A Minibinder for a Clostridium YcxB-like Domain

A phenylalanine on one of the target's strands stands out in this site, meeting both a strand and a helix of the starting binder. The target is a YcxB-like C-terminal domain-containing protein from Clostridium, possibly just one domain of it, and the binder has 68 residues.

Target sequence: MGYFLCSKHISKKNIEMIKEFSKENSFKIKTIFNEDGAVINNLTTSSKVEIKYESFVRFEETSNMYLLITRSGQQSFIFKKCLNDEEINSFKDFIKEKCKNIKWDSR

Starting binder: MIEAEFQARVLPDGNVEVLFFQRASGEVRRLTLRADDPENEQELRVLRAMQRAIEEGDPREDFAGLLN

This is the structural model for those sequences.
């Protein structure tokens, strides 16, 4: 049984960028917004945190991030550029539907 | 279901480099948050706090930590 050849081409530019991010002084985070809440996976430490949508009380947006904040100040965030255009257009509506304790401007 | 993934590197000069995947294109993109740009203050504070929590083994680092 041979190795499966990776058919997905990874450009030399991407390979070089990944190599520059050696493991020193770096961390990798994957956030999943599913049916019940946000799952924050720290892929550097192999740890996982789950926060139910009802725990979020504030939403903030910066130039590069969406942030969800709990009453105790815990933050879940994502970079906007990880999302495609359809996801960007729908993200706030998805969060509005799921996060019932966030007050939204109704204007 | 929405998924977002990034990798960040906190540099000795205080800048933070971020590498993230854009799902639609499959590209790996780079962003540098400069420490001398006041517009980056909140984003840098969050990312540096996470780096410190990881280095210290703080259990709260599992979700970006508690940020004041």
């Amino acid at each position: 049984m041979g190795y499966f050849l990776c058919s997905k081409h990874i450009s030399k530019k991407n390979i070089e960028m990944i190599k520059e991010f050696s493991k020193e002084n770096s961390f990798k985070i994957k956030t999943i917004f599913n049916e019940d809440g946000a799952v924050i996976n720290n892929l550097t430490t192999s740890s996982k945190v789950e926060i139910k949508y009802e725990s979020f009380v504030r939403f903030e947006e910066t130039s590069n991030m969406y942030l969800l904040i709990t009453r105790s100040g815990q933050q879940s965030f994502i970079f906007k550029k990880c999302l495609n255009d359809e996801e960007i257009n729908s993200f706030k509506d998805f969060i509005k539907e799921k996060c019932k304790n966030i007050k939204w401007d109704s204007r | 279901m929405i998924e977002a993934e990034f990798q960040a590197r906190v540099l000795p000069d205080g800048n933070v480099e971020v590498l993230f995947f854009q799902r639609a294109s499959g590209e790996v993109r780079r962003l540098t948050l400069r420490a001398d740009d006041p517009e980056n203050e909140q984003e840098l504070r969050v990312l540096r706090a996470m780096q410190r929590a990881i280095e210290e083994g703080d259990p709260r680092e599992d979700f970006a930590g508690l940020l004041n």

That phenylalanine is target Phe27. Binder strand 1 pairs with its strand, strands 2 and 3 reach the target helix bearing Met17 and Phe21, and the binder's helix lies against target Met65, Phe77 and Phe79.

Every structure here, and every gain, loss or tie in binding, is a computational estimate, not a measurement. All substitutions are in the binder. Each mutant is built on and compared with the reference, the best design so far, and its substitutions carry forward only if it becomes the new reference.

1. Is Glu3Leu/Gly65Asn tolerated without loss of affinity? Glu3, on strand 1, forms a salt bridge with target Lys30 and rests on Ile32; Gly65, in the C-terminal loop, grazes target Gln75. Prediction: Yes, with affinity about unchanged. Leu3 lies against both of glutamate's partners, so nonpolar contact may compensate for the lost charge pair. Asn65 only brushes target Ser72.

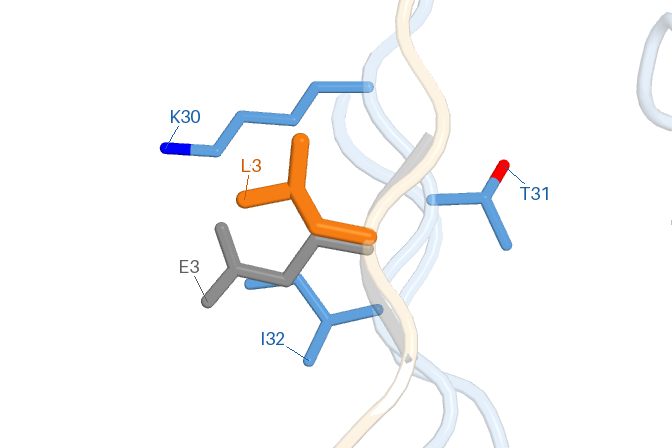
Glu3Leu beside target Lys30, Thr31 and Ile32, with the old side chain gray, the new one orange and target residues blue. Throughout, dashed lines are the polar contacts of just the one model drawn; the description keeps to bonds found in a majority of the models.

2. Could Glu17Asp/Ile54Val/Glu61Phe weaken the interaction with the target? Glu17, on strand 2, touches target Phe21; helix residue Ile54 meets target Phe27 and Thr45; loop residue Glu61 skims target Asn42, Thr45 and Ser47. Prediction: Unlikely; it should stay similar. The shorter Asp17 and Val54 keep their partners, Val54 adds target Thr44, and Phe61 remains peripheral, so little seems to change.

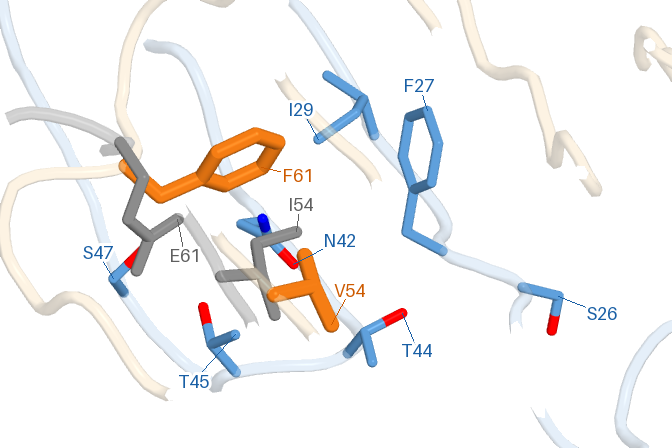
Ile54Val and Glu61Phe near target Phe27, Asn42, Thr44, Thr45 and Ser47.

3. Does Ile2Arg/Glu61Ser leave binding unchanged? Ile2 pairs its backbone with target Phe33 and nestles against Phe33, Phe91 and Phe94, whereas Glu61 is marginal. Prediction: Yes, essentially unchanged. Arg2 gives up the aromatic packing but keeps the backbone hydrogen bond, which may matter more at this end of the strand. Ser61 has no lasting contact.

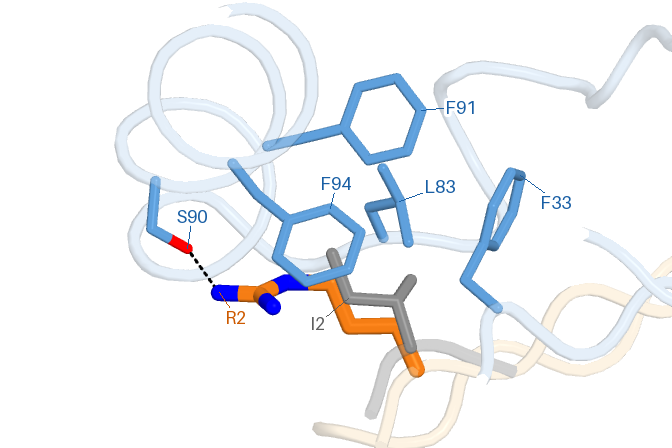
Ile2Arg near target Phe33, Phe91 and Phe94.

4. Is affinity preserved in Ile2Pro/Ala4Val/Leu47Ser? Ile2 and Ala4 pair with target Phe33 and Thr31, and Ala4 touches Ile78. Helix residue Leu47 sits among target Phe27, Met65, Phe77 and Phe79. Prediction: No, affinity is lost. Pro2, lacking an amide hydrogen, drops the backbone bond, and Ser47 retains only Phe27. Val4 adds contacts, including target Cys82 and Leu83. Frayed strand pairing and an underfilled hydrophobic patch are both plausible causes.

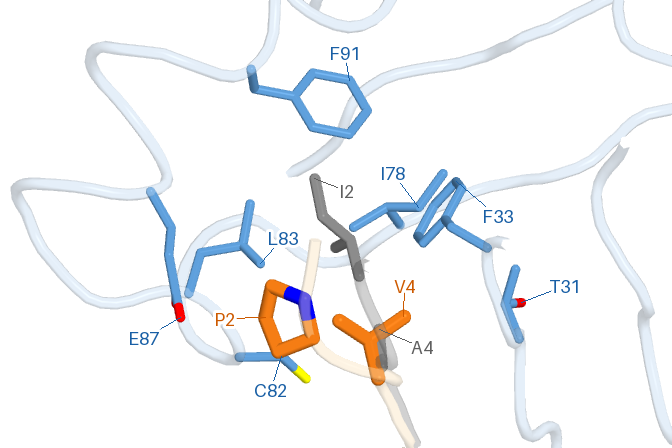
Ala4Val and Ile2Pro near target Thr31, Phe33, Ile78, Cys82 and Leu83.

5. Could Ile2Met/Glu5Asp/Leu67Thr weaken binding? Ile2 occupies the target's phenylalanine cluster, Glu5 lies along target Lys28 and Lys30 with a salt bridge to Lys28, and loop residue Leu67 leans on target Gln75. Prediction: Unlikely; it should hold about level. Flexible Met2 keeps isoleucine's contacts and adds target Glu87. Asp5 touches only Lys30, Thr67 mostly lets go, and binder Glu3 loses its salt bridge, suggesting that these lysine pairings are dispensable.

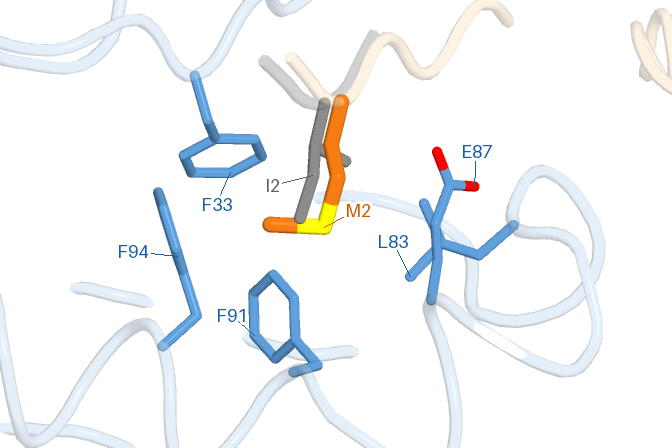
Ile2Met near target Phe33, Glu87, Phe91 and Phe94.

6. Does Ala8Tyr/Phe63Tyr leave binding as it is? Ala8, on strand 1, meets target Phe27 through both backbone and side chain; loop residue Phe63 contacts target Val49, Ile51 and Gln74. Prediction: No, binding goes down. Tyr63 keeps only Val49. Tyr8 still touches Phe27, but binder Phe6, Leu47 and Met50 all lose that ring. The bulky tyrosine may displace them, although the hydroxyl at 63 could also suit its largely nonpolar surroundings poorly.

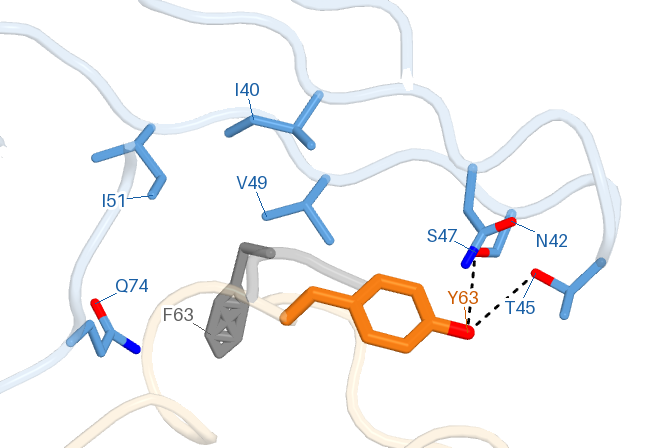
Phe63Tyr near target Val49, Ile51 and Gln74.

7. Is Leu47Glu/Ile54Tyr/Asp62Glu tolerated with affinity intact? Leu47 fills the hydrophobic patch, Ile54 touches target Phe27 and Thr45, and loop residue Asp62 hydrogen-bonds to target Ser47 while contacting Val49. Prediction: No, affinity falls. Glu47 loses Phe27 and places a carboxylate among target Met65, Phe77 and Phe79, probably at a cost in desolvation. The longer Glu62 loses its hydrogen bond and Tyr54 trades Thr45 for Thr44, so the blame may be shared.

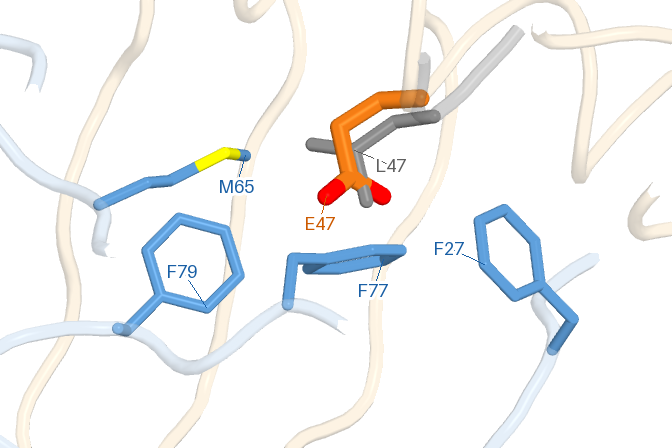
Leu47Glu among target Phe27, Met65, Phe77 and Phe79.

8. Might Ala8Ser/Gln22Arg weaken the interaction? Ala8 adjoins target Phe27, and Gln22, on strand 2, lightly touches target Lys81, Cys82 and Leu83. Prediction: Unlikely; it should remain comparable. Ser8 preserves alanine's contacts and Arg22 settles on Cys82. Binder Leu47 loses Phe27, but Phe6 and Met50 keep it, consistent with a small residue at 8 being less disruptive than tyrosine.

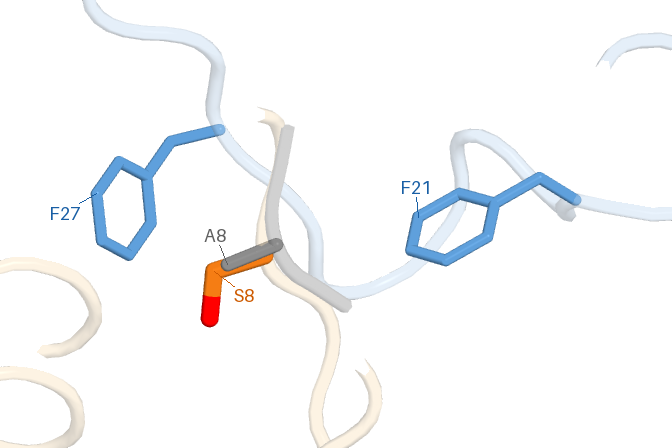
Ala8Ser beside target Phe21 and Phe27.

9. Is binding unchanged by Leu19Ile/Phe63Leu? Leu19, on strand 2, lies against target Met17 and Phe21, and Phe63 against target Val49, Ile51 and Gln74. Prediction: Yes, roughly unchanged. Ile19 keeps both partners. Leu63 holds Val49 and shifts toward target Ile40, Asn41, Asn42, Ser47 and Lys48, so this surface apparently accepts a nonpolar side chain without a ring.

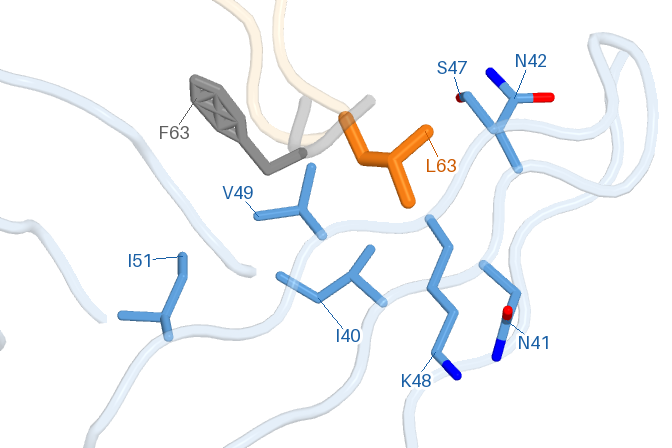
Phe63Leu near target Ile40, Asn42, Ser47 and Val49.

10. Can Leu47Phe/Glu61Asp be tolerated without losing affinity? Leu47 contacts target Phe27, Met65, Phe77 and Phe79, while Glu61 hardly reaches the target. Prediction: No, affinity drops. Phe47 loses Phe77, binder Phe6 loses target Phe27, and binder Ile2 loses target Phe33 and Phe94. Asp61 makes no stable contact. Since other replacements at 61 appear harmless, the likelier cause is a rigid ring that fits leucine's space badly.

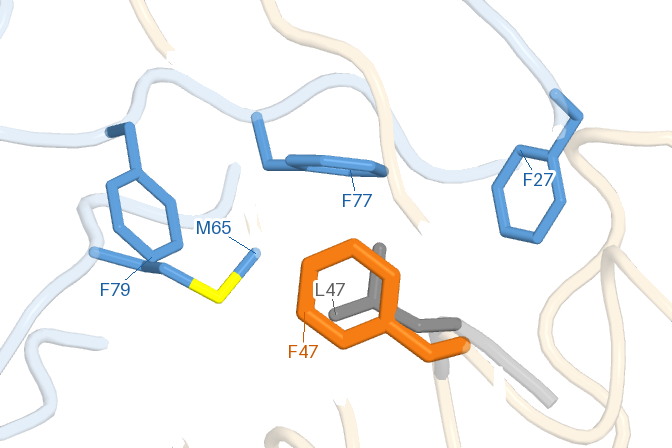
Leu47Phe among target Phe27, Met65, Phe77 and Phe79.

11. Could Ile54Met/Glu61Leu/Gly65Ser loosen the complex? Ile54 rests on target Phe27 and Thr45, while Glu61 and Gly65 only skim the surface. Prediction: Unlikely; binding should stay similar. Met54 retains both partners and adds target Thr44, as valine does, suggesting latitude for medium-sized nonpolar residues. Neither Leu61 nor Ser65 engages the target consistently.

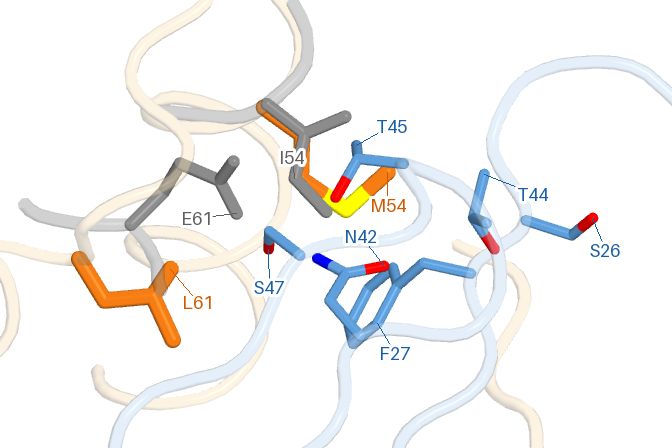
Ile54Met and Glu61Leu near target Phe27, Asn42, Thr44 and Thr45.

12. Does Leu31Ile/Gln42Arg leave binding unchanged? Leu31, on strand 3, grazes target Asn64, and helix residue Gln42 hydrogen-bonds to target Glu60. Prediction: No, binding goes up, and this mutant becomes the reference. Arg42 forms a salt bridge with Glu60, lies on target Thr62 and hydrogen-bonds to Gln75, while binder Val46 gains target Met65. Ile31 stays marginal. Arginine's reach and positive charge offer the likelier explanation, though the two substitutions are not separated.

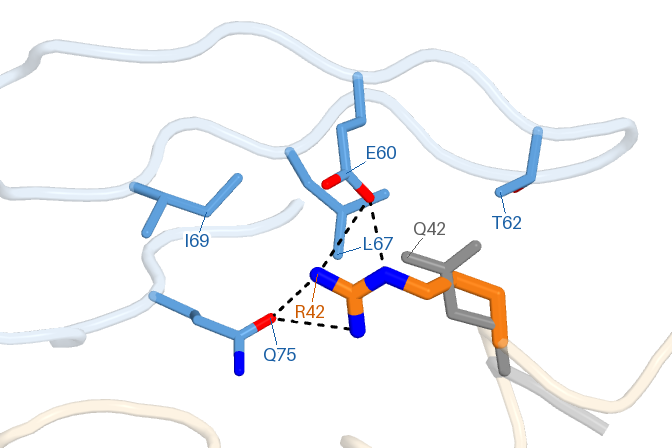
Gln42Arg near target Glu60, Thr62 and Gln75.

13. Is Glu17Phe/Arg42Asn/Ile54Thr tolerated at no cost in affinity? Glu17 touches target Phe21, Arg42 engages target Glu60, Thr62 and Gln75, and Ile54 meets target Phe27 and Thr45. Prediction: No, affinity is lost. Short, neutral Asn42 holds none of arginine's partners, and binder Val46 loses target Met65. Phe17 and Thr54 keep the old contacts, and Thr54 adds target Thr44 and a hydrogen bond to target Asn42, so removing the arginine is the probable cause.

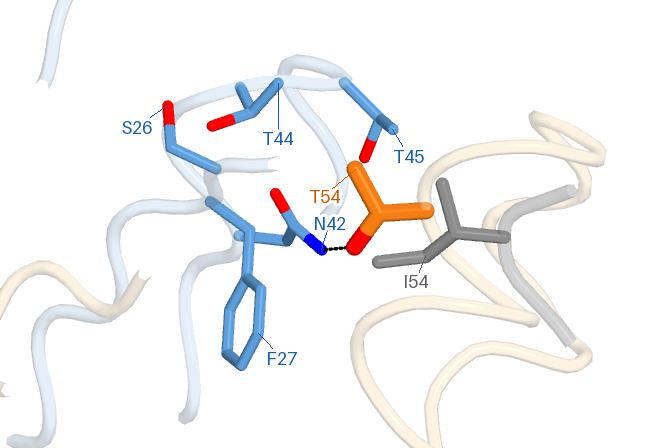
Ile54Thr near target Phe27, Asn42, Thr44 and Thr45.

14. Could Arg23His/Gly65Pro/Leu66Phe weaken the interaction? All three sit in loops. In the reference, Arg23 forms a salt bridge with target Glu87, the Gly65 backbone hydrogen-bonds to target Gln75, and Leu66 has no settled partner. Prediction: Unlikely; it should strengthen it, making this the new reference. Phe66 covers target Ser72, Gly73 and Gln74, and Pro65 bonds backbone to backbone with Gln75. A stiffer loop with added packing may outweigh the salt bridge that His23 gives up.

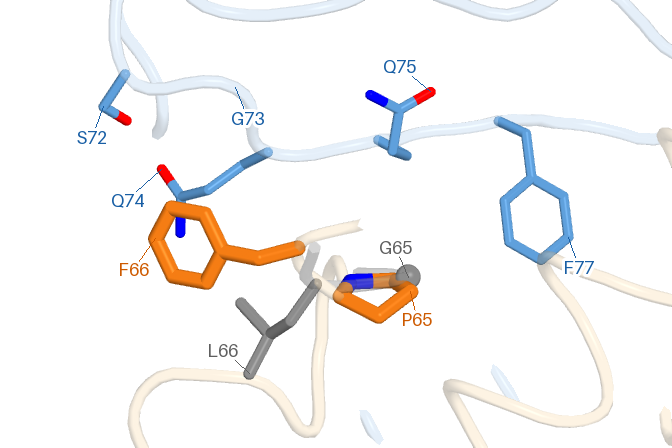
Leu66Phe and Gly65Pro along target Ser72, Gly73, Gln74 and Gln75.

15. Does binding stay the same with Ala4Tyr/Gln51Trp? Ala4 pairs with target Thr31 and touches Ile78; helix residue Gln51 borders target Phe27. Prediction: No, it decreases. Tyr4 keeps the pairing and extends to target Phe33, Cys82, Leu83 and Phe91, and Trp51 adds target Asn25. However, binder Phe20 loses target Phe79, and binder Phe21 loses target Ile18 and Lys28. The large rings may gain their contacts by pushing neighbors out of place.

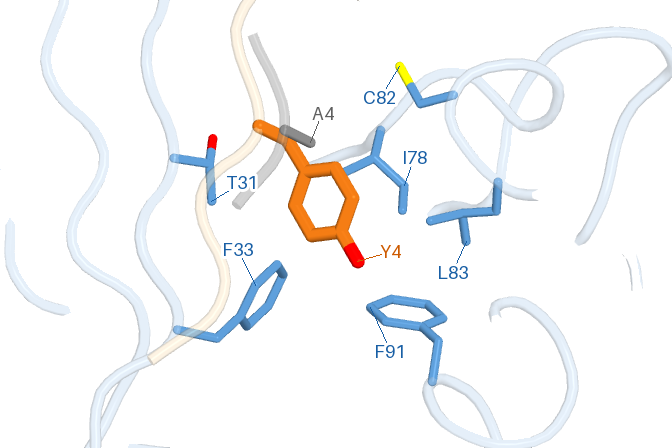
Ala4Tyr near target Phe33, Ile78, Cys82, Leu83 and Phe91.

16. Is Phe20Met/Met50Ile tolerated without loss of affinity? Phe20, on strand 2, contacts target Phe79, Lys81 and Cys82; helix residue Met50 contacts target Phe27, Ile29 and Phe77. Prediction: Yes, and affinity even improves, so this becomes the reference. Both new residues keep the same partners, leaving the gain without a clear explanation. A subtly better fit is possible, as hydrogen bonds appear from binder Arg9 to target Glu20 and from binder Arg60 to target Gln74.

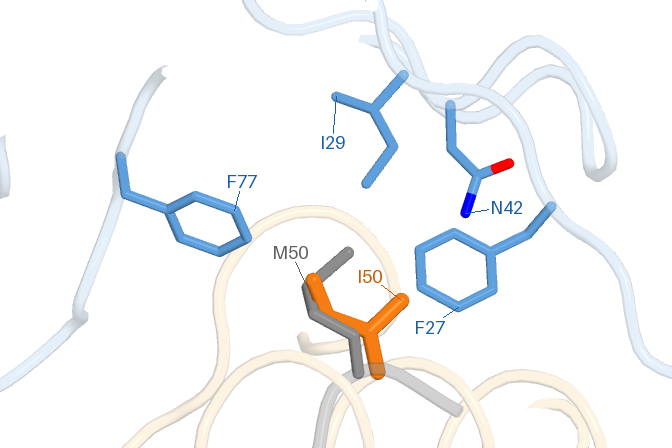
Met50Ile near target Phe27, Ile29 and Phe77.

17. Could Gln7Glu/Leu19Ile/Phe66Leu weaken binding? Gln7, on strand 1, hydrogen-bonds to target Ser26 and touches Phe21 and Lys28. Leu19 meets target Met17, Ile18 and Phe21, and Phe66 covers target Ser72 through Gln74. Prediction: Unlikely; it should be much the same. Glu7 loses Phe21 and Ile19 disengages, hinting that contact with this target helix is secondary. Leu66 keeps Gly73 and Gln74 and adds a backbone bond to target Gln75, so a ring seems optional there.

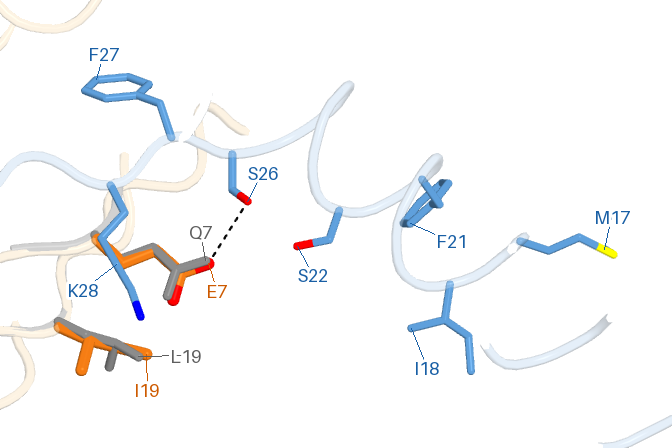
Gln7Glu and Leu19Ile near target Met17, Ile18, Phe21, Ser26 and Lys28.

18. Does Glu3Asp/Glu17Lys leave binding unchanged? Glu3 lies along target Lys30 in a salt bridge, and Glu17 touches target Phe21. Prediction: Yes, about unchanged. Asp3 keeps the salt bridge without the packing, and Lys17 still reaches Phe21 despite the reversed charge, suggesting that neither position is very selective.

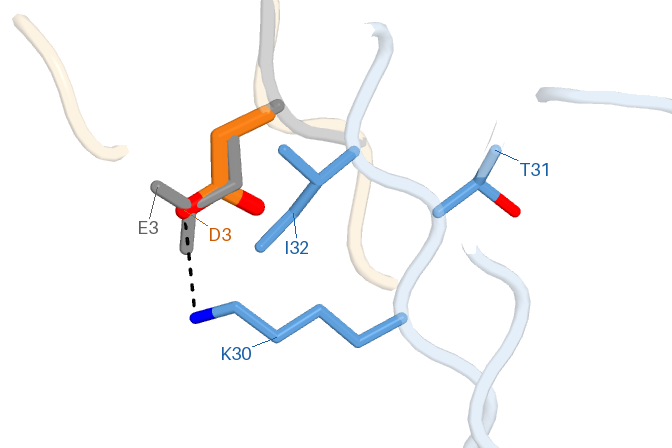
Glu3Asp beside target Lys30, Thr31 and Ile32.

The best design overall is mutant 16, which carries Phe20Met/Arg23His/Leu31Ile/Gln42Arg/Met50Ile/Gly65Pro/Leu66Phe. It is predicted to bind far better than the starting design, with a confidently modelled interface.

Final binder: MIEAEFQARVLPDGNVEVLMFQHASGEVRRITLRADDPENERELRVLRAIQRAIEEGDPREDFAPFLN

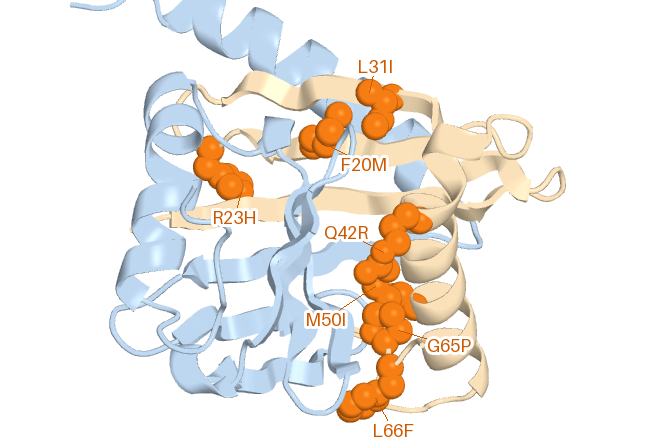
The whole final complex, with the target pale blue, the binder pale orange and side chains that differ from the start as orange spheres.

For this target, the predictions favor unbroken backbone pairing from binder residues 2, 4, 6, 8 and 10 to the target stretch from Phe33 back to Asn25. Beside it they favor a close-fitting hydrophobic core, with binder Phe6, Val46, Leu47 and Ile50 over target Phe27, Ile29, Met65, Phe77 and Phe79, and Met20 at its edge. Small side chains suit binder positions 4 and 8, and medium or large nonpolar ones suit 54 and 63. Binder Arg42 supplies a long, positive partner for target Glu60, while Pro65 and a hydrophobic residue at 66 follow target Ser72 through Gln75. Binder positions 3, 17 and 61 appear permissive.

The predictions argue against proline at binder position 2, larger residues at 4, tyrosine at 8 or 63, a short neutral residue at 42, and serine, glutamate or phenylalanine in place of Leu47. Each of these comes with other substitutions, so the individual penalties are inferences.